Interviewer: The target is flavin reductase ActVB from Actinomycetes: MQRLQSETDLVPIFKEAMASLAASVTLATSLDEDGEPVGFAASTVISVSMDPPLLLVCQDKSARTHPIFSTCSEFAINLLNEEQRDLAVHFSTPGAKRFAETGFIAGRGGVPVHPDALARVHCGRERTIDAGDHTILLGRVREVDTCDGRPLIYQERGFHRIERVPKVTSDRTKSLRRQPGESVVG

The starting nanobody, numbered sequentially along its chain, is: DVQLVESGGGLVNPGGSLRLSCAASGRTFSKAYMGWFRQAPGKEREFVVAIDPSGTTIDAVSLEGRFTISRDNAKNTVYLQINSLRPEDTAVYYCASVYGYGFFGDHKESDFDYWGQGTLVTVSS

Structure prediction before any mutation:
């Protein structure tokens, strides 16, 4: 009884906790049955396995593109660079022509990819998994291209850039040893 | 416990401007993804604009940039500036919010959790 009420009461707190989780912004892209480009913005891409090479992305079952991605044979994940915020905004704008004059090119199998993205990961659809109000789309990685750059990040319901943690000039082992009054953040 | 109250609707002439306000109460307004929808007579509720906590905005392309959203976190208020009003802008305007993946949704009615009661804007023809 209390566990069920606790789980029902958890959703607002869970949403807040997940908003703190920094994630790279990606565009998932494919072709519909007529060969027209389709896609959606996602922050739920995870590397799953190296042998075989697998990733996942999650899609809301109510999304307009969900039927297409649930049955497509191939899709691509475009990991956006920090300079591509306007592309992500355009891609998420209702009524926008997502692929007209936005720089996408035909990739493997005609699937759209963005040449300026940090990574373009082409996948065969391995399977789909029902997961509540989302579908987990599992992809078998078949081709990967990368380029230099820094990722576009979404965190706290806004876009961010990352910066490297400054290099410590002192002995690494001394900086890991705790001194009186020092804290180590895990 | 989130409540949203719209105000500022009324009758305006074509070509005019109007500013709507949405006062939010409850916690964490500064973390909310805020949006405006409208519903014309006999039509489904449609997305107008949204703004995330960082100030990034998304607006429906069909509205041609005539609708500008802004937020004031100190006052827990979101605004909708409507310019170059046309008779087809006549609708009830609704403020909405969500504390999840608002940006990554389709900006449909079902993507927003909390709603105001609406304020009517009438553009004379």
């Amino acid at each position: 009884m209390q566990r069920l009420q606790s789980e029902t009461d958890l959703v607002p707190i869970f949403k807040e906790a997940m908003a703190s989780l920094a994630a790279s912004v990606t565009l998932a892209t494919s072709l519909d049955e007529d060969g027209e480009p389709v896609g959606f913005a996602a922050s739920t891409v995870i590397s799953v396995s190296m042998d075989p090479p697998l990733l996942l992305v999650c899609q809301d079952k109510s999304a307009r593109t969900h039927p297409i991605f649930s049955t497509c044979s191939e899709f691509a994940i475009n990991l956006l660079n920090e300079e591509q915020r306007d592309l992500a905004v355009h891609f998420s704008t209702p009524g926008a022509k997502r692929f007209a004059e936005t720089g996408f090119i035909a990739g493997r199998g005609g699937v759209p990819v963005h040449p300026d993205a940090l990574a373009r990961v082409h996948c065969g659809r391995e399977r789909t998994i029902d997961a509540g109000d989302h579908t987990i789309l599992l992809g078998r990685v078949r081709e990967v291209d990368t380029c230099d750059g820094r990722p576009l990040i979404y965190q706290e319901r806004g876009f961010h850039r990352i910066e490297r943690v400054p290099k410590v000039t002192s002995d690494r082992t001394k900086s890991l040893r705790r001194q009186p009054g020092e804290s180590v953040v895990g | 416990d989130v409540q949203l109250v719209e105000s500022g609707g009324g009758l305006v002439n074509p070509g005019g401007s109007l500013r709507l306000s949405c006062a939010a109460s409850g916690r964490t307004f500064s973390k909310a993804y805020m949006g405006w929808f409208r519903q014309a007579p006999g039509k489904e509720r449609e997305f107008v604009v949204a703004i995330d906590p960082s100030g990034t905005t998304i607006d429906a392309v069909s509205l041609e940039g005539r609708f500008t959203i802004s937020r004031d976190n100190a006052k827990n208020t979101v605004y909708l500036q409507i310019n170059s009003l046309r008779p087809e802008d006549t609708a009830v305007y609704y403020c909405a919010s969500v504390y999840g993946y608002g940006f990554f949704g389709d900006h449909k009615e079902s993507d927003f959790d909390y709603w105001g009661q609406g304020t009517l804007v009438t553009v004379s023809s």

Designer: Every structure and effect here is predicted; none is measured.

Interviewer: Should Ser54Thr/Thr57Tyr, in CDR2, go into affinity maturation?

Designer: It's optional; predicted binding is about unchanged, so the parent, our best design so far, stays. Position 54 grazes the target's Gly158 and position 57 its Val89, before and after. Both seem too peripheral for the added bulk to matter.

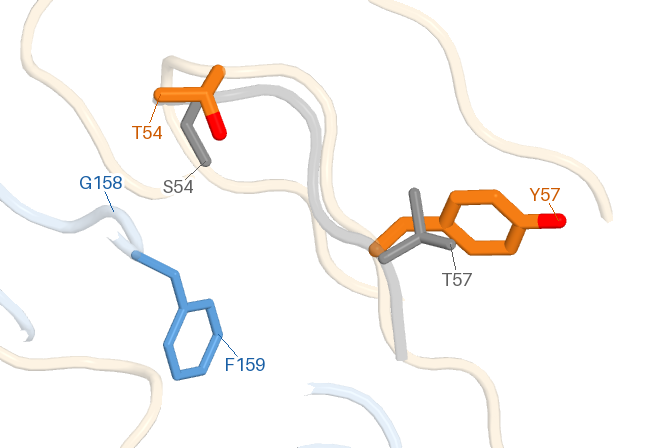
Ser54Thr/Thr57Tyr near Gly158 and Phe159, with old side chains gray, new ones orange and target residues blue. Here and below, any dashes link polar atoms that lie close in one sampled model; the discussion ignores those that don't recur across predictions.

Interviewer: Does Ile58Leu/Gly100Asp bind better or worse than the parent?

Designer: Far worse, by prediction, with no reliable placement on the target. In the parent, CDR2's Ile58 rests against target Ser92 and Thr93, while CDR3's Gly100 skims Lys15 and Arg157. Either reshaped branching or a new charged side chain could be responsible.

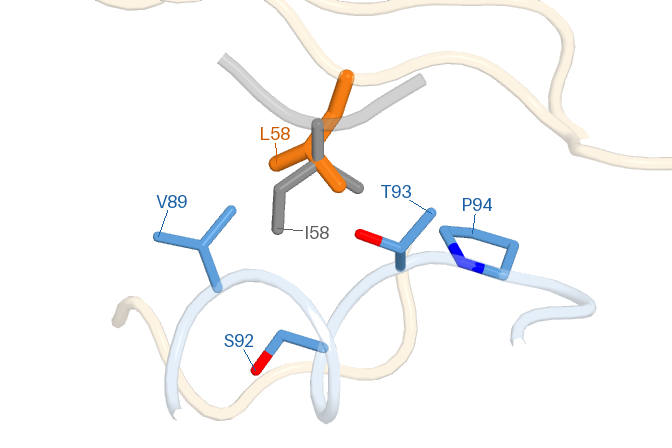
Ile58Leu with target Val89, Ser92, Thr93 and Pro94.

Interviewer: Briefly, how does Arg27Asn/Thr56Ile change binding?

Designer: It boosts predicted binding, and this variant becomes the parent. Position 27, in CDR1, makes no lasting contact either way. In CDR2, Ile56 keeps threonine's packing on target Phe159 and adds Arg85. A greasier side chain plausibly suits that ring and arginine's hydrocarbon stem, though neither substitution is tested alone.

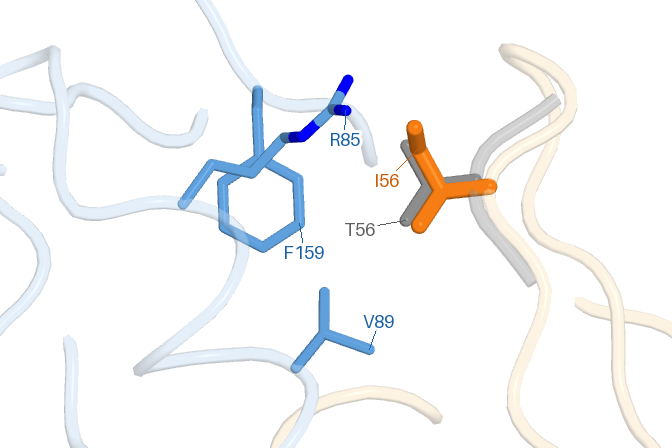
Thr56Ile with target Arg85, Val89 and Phe159.

Interviewer: Does Asp113Gly leave binding intact?

Designer: No, it impairs modelled binding and leaves the pose uncertain. Asp113, in CDR3, forms a salt bridge with target Lys15. Glycine gives up that charge pairing and may also loosen the loop.

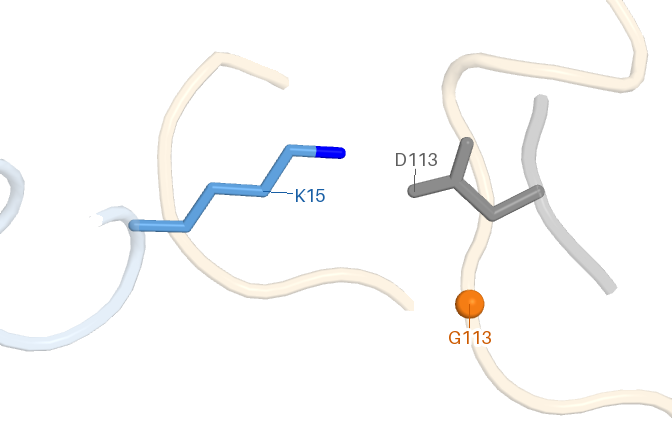
Asp113Gly with target Lys15.

Interviewer: With Asp52Trp, does the binder become less sticky?

Designer: No, it's predicted to be stickier, and we carry it forward. Asp52, in CDR2, only brushes target Tyr154, Arg157 and Gly158. Tryptophan packs against Val89, Arg157 and Phe159 and hydrogen-bonds to Tyr154, so its broad ring and NH seem to fill an underused patch. CDR3 adjusts too: Val98 and Gly100 engage target Arg157, and Tyr101 gains a backbone hydrogen bond with Lys15. Meanwhile, binder Lys31 loses its salt bridge to Glu16, and binder Phe103 leaves Ala88 and Val89.

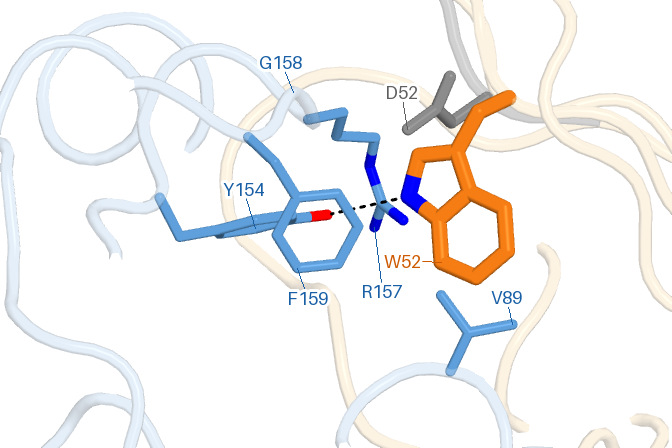
Asp52Trp with target Val89, Tyr154, Arg157, Gly158 and Phe159.

Interviewer: What is the impact of Thr57Val/Tyr101Lys on binding strength?

Designer: Predicted strength falls sharply, and no convincing complex emerges. Binder Thr57 hardly meets target Val89, whereas Tyr101 packs on Lys15 and Met18 and makes backbone hydrogen bonds with Lys15 and Arg157. Lysine would replace that ring with a positive charge near positive residues. I suspect that substitution, but the pair can't establish it.

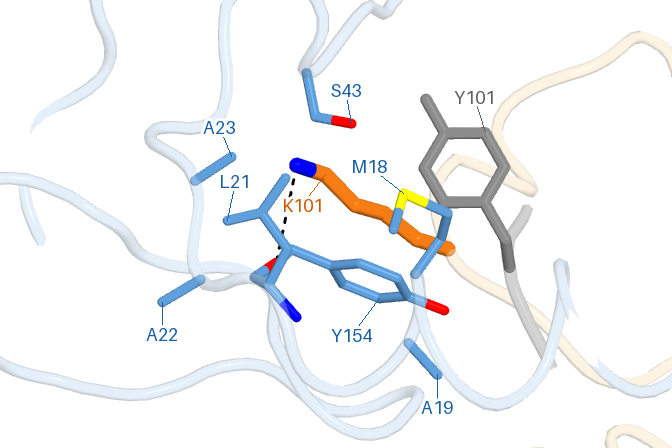
Tyr101Lys with target Met18, Ala19, Leu21, Ala22, Ala23, Ser43 and Tyr154.

Interviewer: Should Phe104Asn/Asp106Glu, in CDR3, go into affinity maturation?

Designer: No; it seems to undermine predicted binding. Phe104 covers the target's nonpolar Val25, Ala41 and Ala42, while polar asparagine merely grazes Ser92. Asp106 hydrogen-bonds with target Arg64 and forms salt bridges with Arg64 and Arg98. The longer glutamate keeps Arg98 and touches Ala63, but loses Arg64. Either loss could matter, and binder Lys31 regaining Glu16 doesn't compensate.

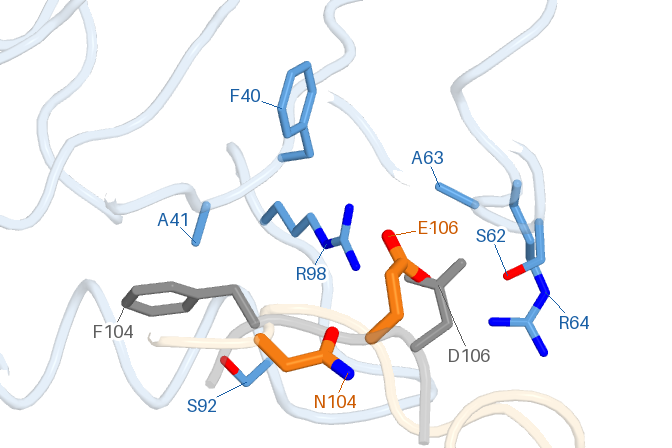
Phe104Asn/Asp106Glu with target Phe40, Ala41, Ser62, Ala63, Arg64, Ser92 and Arg98.

Interviewer: Is Lys108Arg/Asp113Asn better or worse than the parent?

Designer: Much worse in the prediction, which can't settle on a pose. In the parent's CDR3, Lys108 hydrogen-bonds to the backbone of target Ser62, and arginine's bulkier tip might not fit there. Asparagine at 113 removes the charge that pairs with target Lys15. That echoes Asp113Gly, although the blame here may be shared.

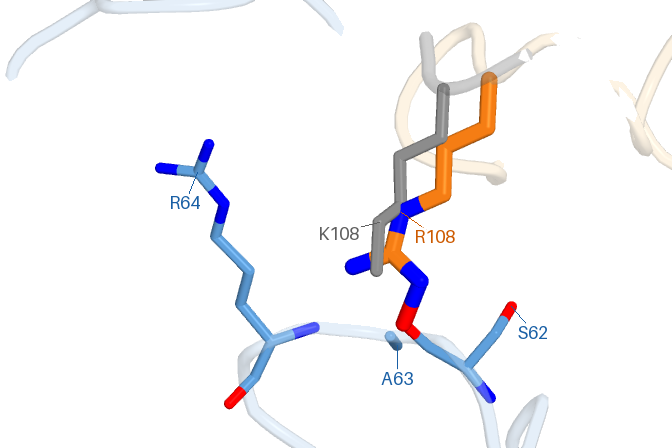
Lys108Arg with target Ser62, Ala63 and Arg64.

Interviewer: How does Gly100Asp alone change binding?

Designer: It severely erodes predicted binding, leaving no trustworthy pose. Gly100's backbone hydrogen-bonds to target Arg157. An acid might look attractive beside arginine, but the loop probably needs glycine's small size or backbone freedom. This could explain the earlier paired result, leaving Ile58Leu unjudged.

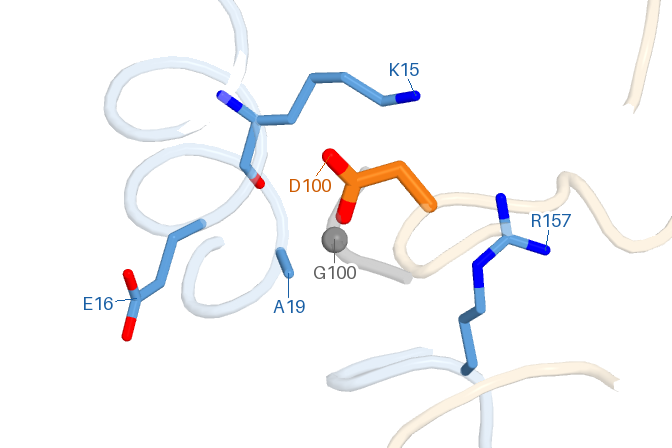
Gly100Asp laid onto the parent's pose, with target Lys15, Glu16, Ala19 and Arg157.

Interviewer: Does Tyr101Gln leave binding intact?

Designer: No, predicted binding is badly impaired, and the docking becomes unreliable. Glutamine could in principle keep tyrosine's backbone hydrogen bonds, but has no ring to lay against target Lys15 and Met18. Since neutral glutamine fares as poorly as the lysine variant, lost packing is a likelier common cause than charge.

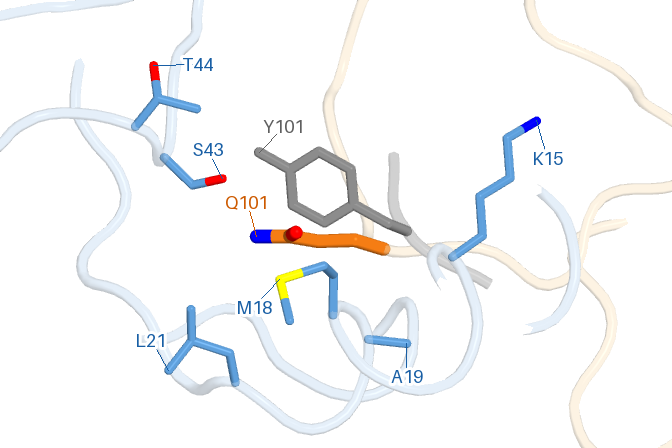
Tyr101Gln with target Lys15, Met18, Ala19, Leu21, Ser43 and Thr44.

Interviewer: With Trp52Arg, does the binder become less sticky?

Designer: Yes, far less by prediction, with no dependable binding arrangement. It gives up the ring that lies against target Val89, Arg157 and Phe159 and bonds to Tyr154. The original aspartate held a pose without that ring, so placing a positive charge beside Arg157 probably does additional harm.

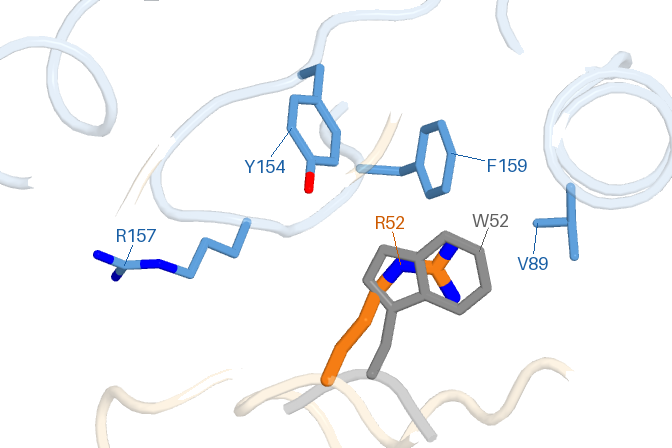
Trp52Arg with target Val89, Tyr154, Arg157 and Phe159.

Interviewer: What does Trp52Asn/Phe103Pro do to binding strength?

Designer: Expected strength drops steeply, and the binder finds no well-defined position. Trp52 and CDR3's Phe103 both contact target Tyr154 and Phe159, so this strips aromatic packing from a shared patch. Proline may also distort the loop; I can't separate these effects.

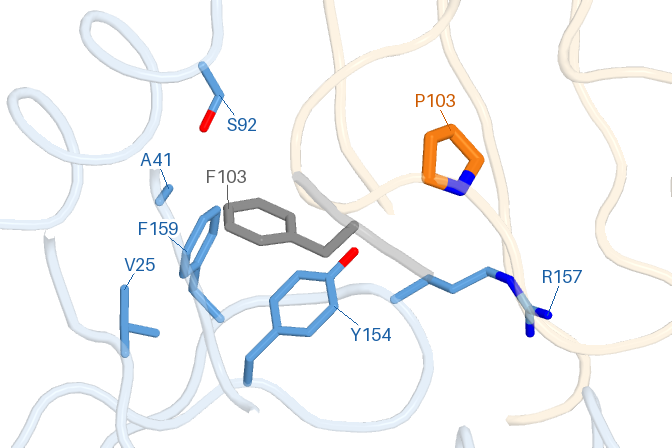
Phe103Pro with target Val25, Ala41, Ser92, Tyr154, Arg157 and Phe159.

Interviewer: Should Asp106Thr go into affinity maturation?

Designer: No; it appears to weaken modelled binding. Threonine holds no stable contact, losing aspartate's links to target Arg64 and Arg98. Binder Lys108 gains a salt bridge with Asp60, but Ile58 slips off Val89 and Ser92. Together with the glutamate variant, this suggests that both charge and reach matter at 106.

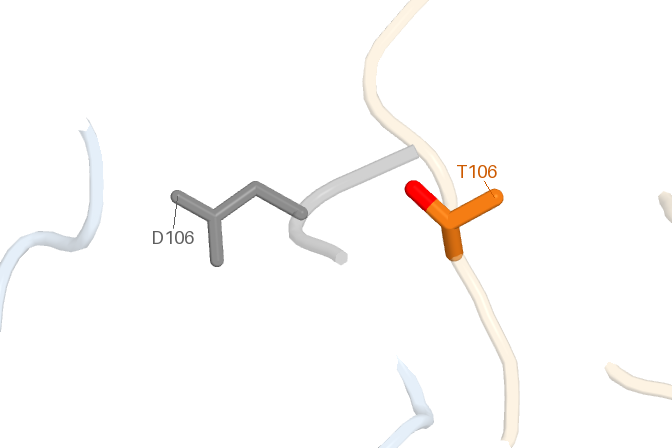
Asp106Thr, with the old binder laid onto the new pose and no target residue close enough to draw.

Interviewer: Is Asn27Arg/Val98Ser better or worse than the parent?

Designer: Better, as predicted, so it becomes the parent. Asn27 has no persistent partner, but the restored arginine forms a salt bridge with target Glu16, which it lacked in the starting design. In CDR3, Ser98 only skims target Arg157, where valine packed. Binder Lys31 and Tyr99 gain backbone hydrogen bonds to Arg157, while Tyr101 and Gly102 lose theirs to the target. The gain could come from the charge pair, the rearranged loop or both.

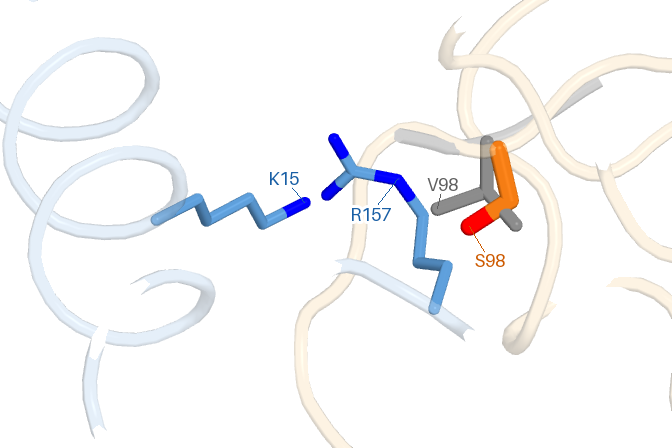
Val98Ser with target Lys15 and Arg157.

Interviewer: How does Gly100Asp change binding in this parent?

Designer: It again erodes predicted binding heavily, with no credible pose. The parent's Gly100 still bonds to target Arg157 through its backbone, and the nearby serine apparently makes aspartate no easier to accommodate.

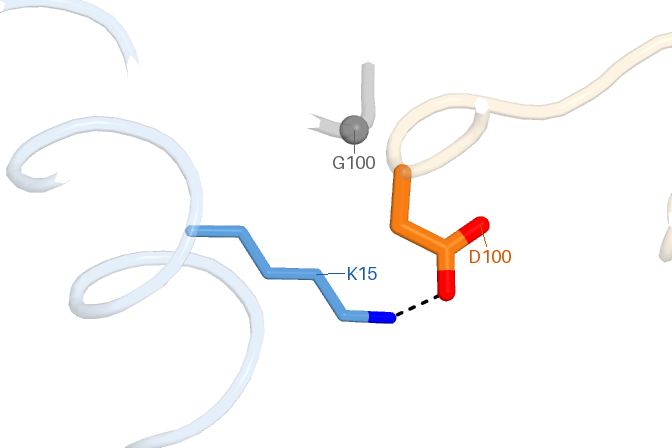
Gly100Asp with target Lys15.

Interviewer: Does Tyr33Gln, in CDR1, leave binding intact?

Designer: No, it impairs predicted binding, so the parent stays. Tyr33 only brushes target Arg157, and glutamine makes no regular contact. However, binder Trp52 loses its packing on Val89 and Phe159, suggesting that tyrosine helps by holding the tryptophan in place.

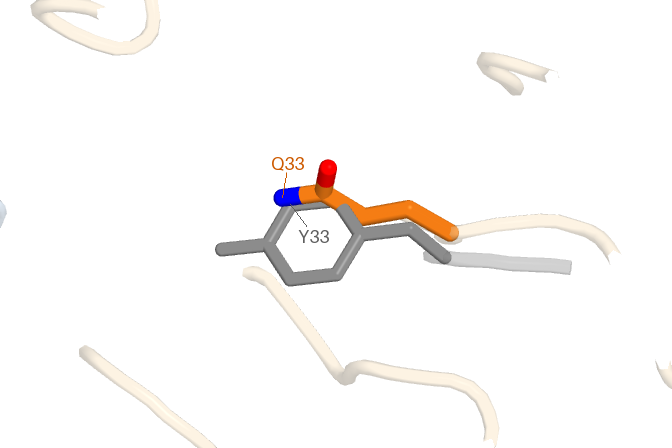
Tyr33Gln, with no target residue close enough to draw.

Interviewer: Which design comes out best overall?

Designer: The one carrying Asp52Trp/Thr56Ile/Val98Ser, with position 27 back at arginine. Its predicted binding is far better than the starting design's, though the modelled interface is only moderately certain.

Its sequence is: DVQLVESGGGLVNPGGSLRLSCAASGRTFSKAYMGWFRQAPGKEREFVVAIWPSGITIDAVSLEGRFTISRDNAKNTVYLQINSLRPEDTAVYYCASSYGYGFFGDHKESDFDYWGQGTLVTVSS

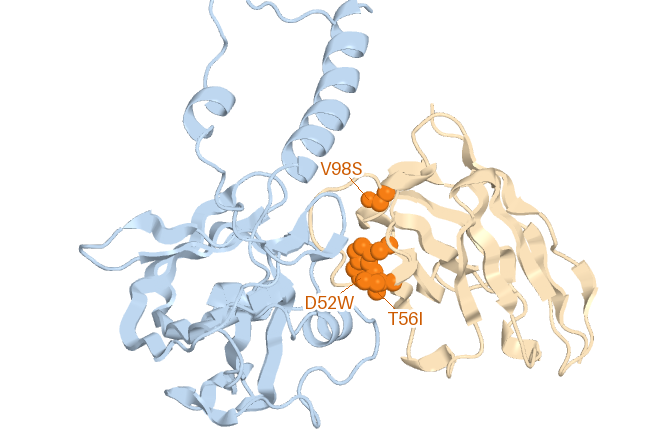
The whole final complex, with the target pale blue, the binder pale orange and side chains that differ from the start as orange spheres.

Interviewer: What does this target want from a binder?

Designer: The predictions favor aromatic packing: Trp52 against the target's Val89, Tyr154, Arg157 and Phe159, apparently supported by binder Tyr33, and Tyr101 against target Lys15, Met18 and Ala19. With less direct evidence, they favor binder Phe103 and Phe104, and nonpolar Ile56 and Ile58 along the target's Arg85 to Thr93 stretch.

They also favor matched charges, with binder Asp113 facing Lys15, Asp106 facing Arg64 and Arg98, and possibly Arg27 facing Glu16. Glycine suits position 100, where the binder's backbone meets Arg157. They disfavor aspartate there, arginine at 52, trading the binder's interface rings for polar side chains, and neutralizing its acids at 106 or 113.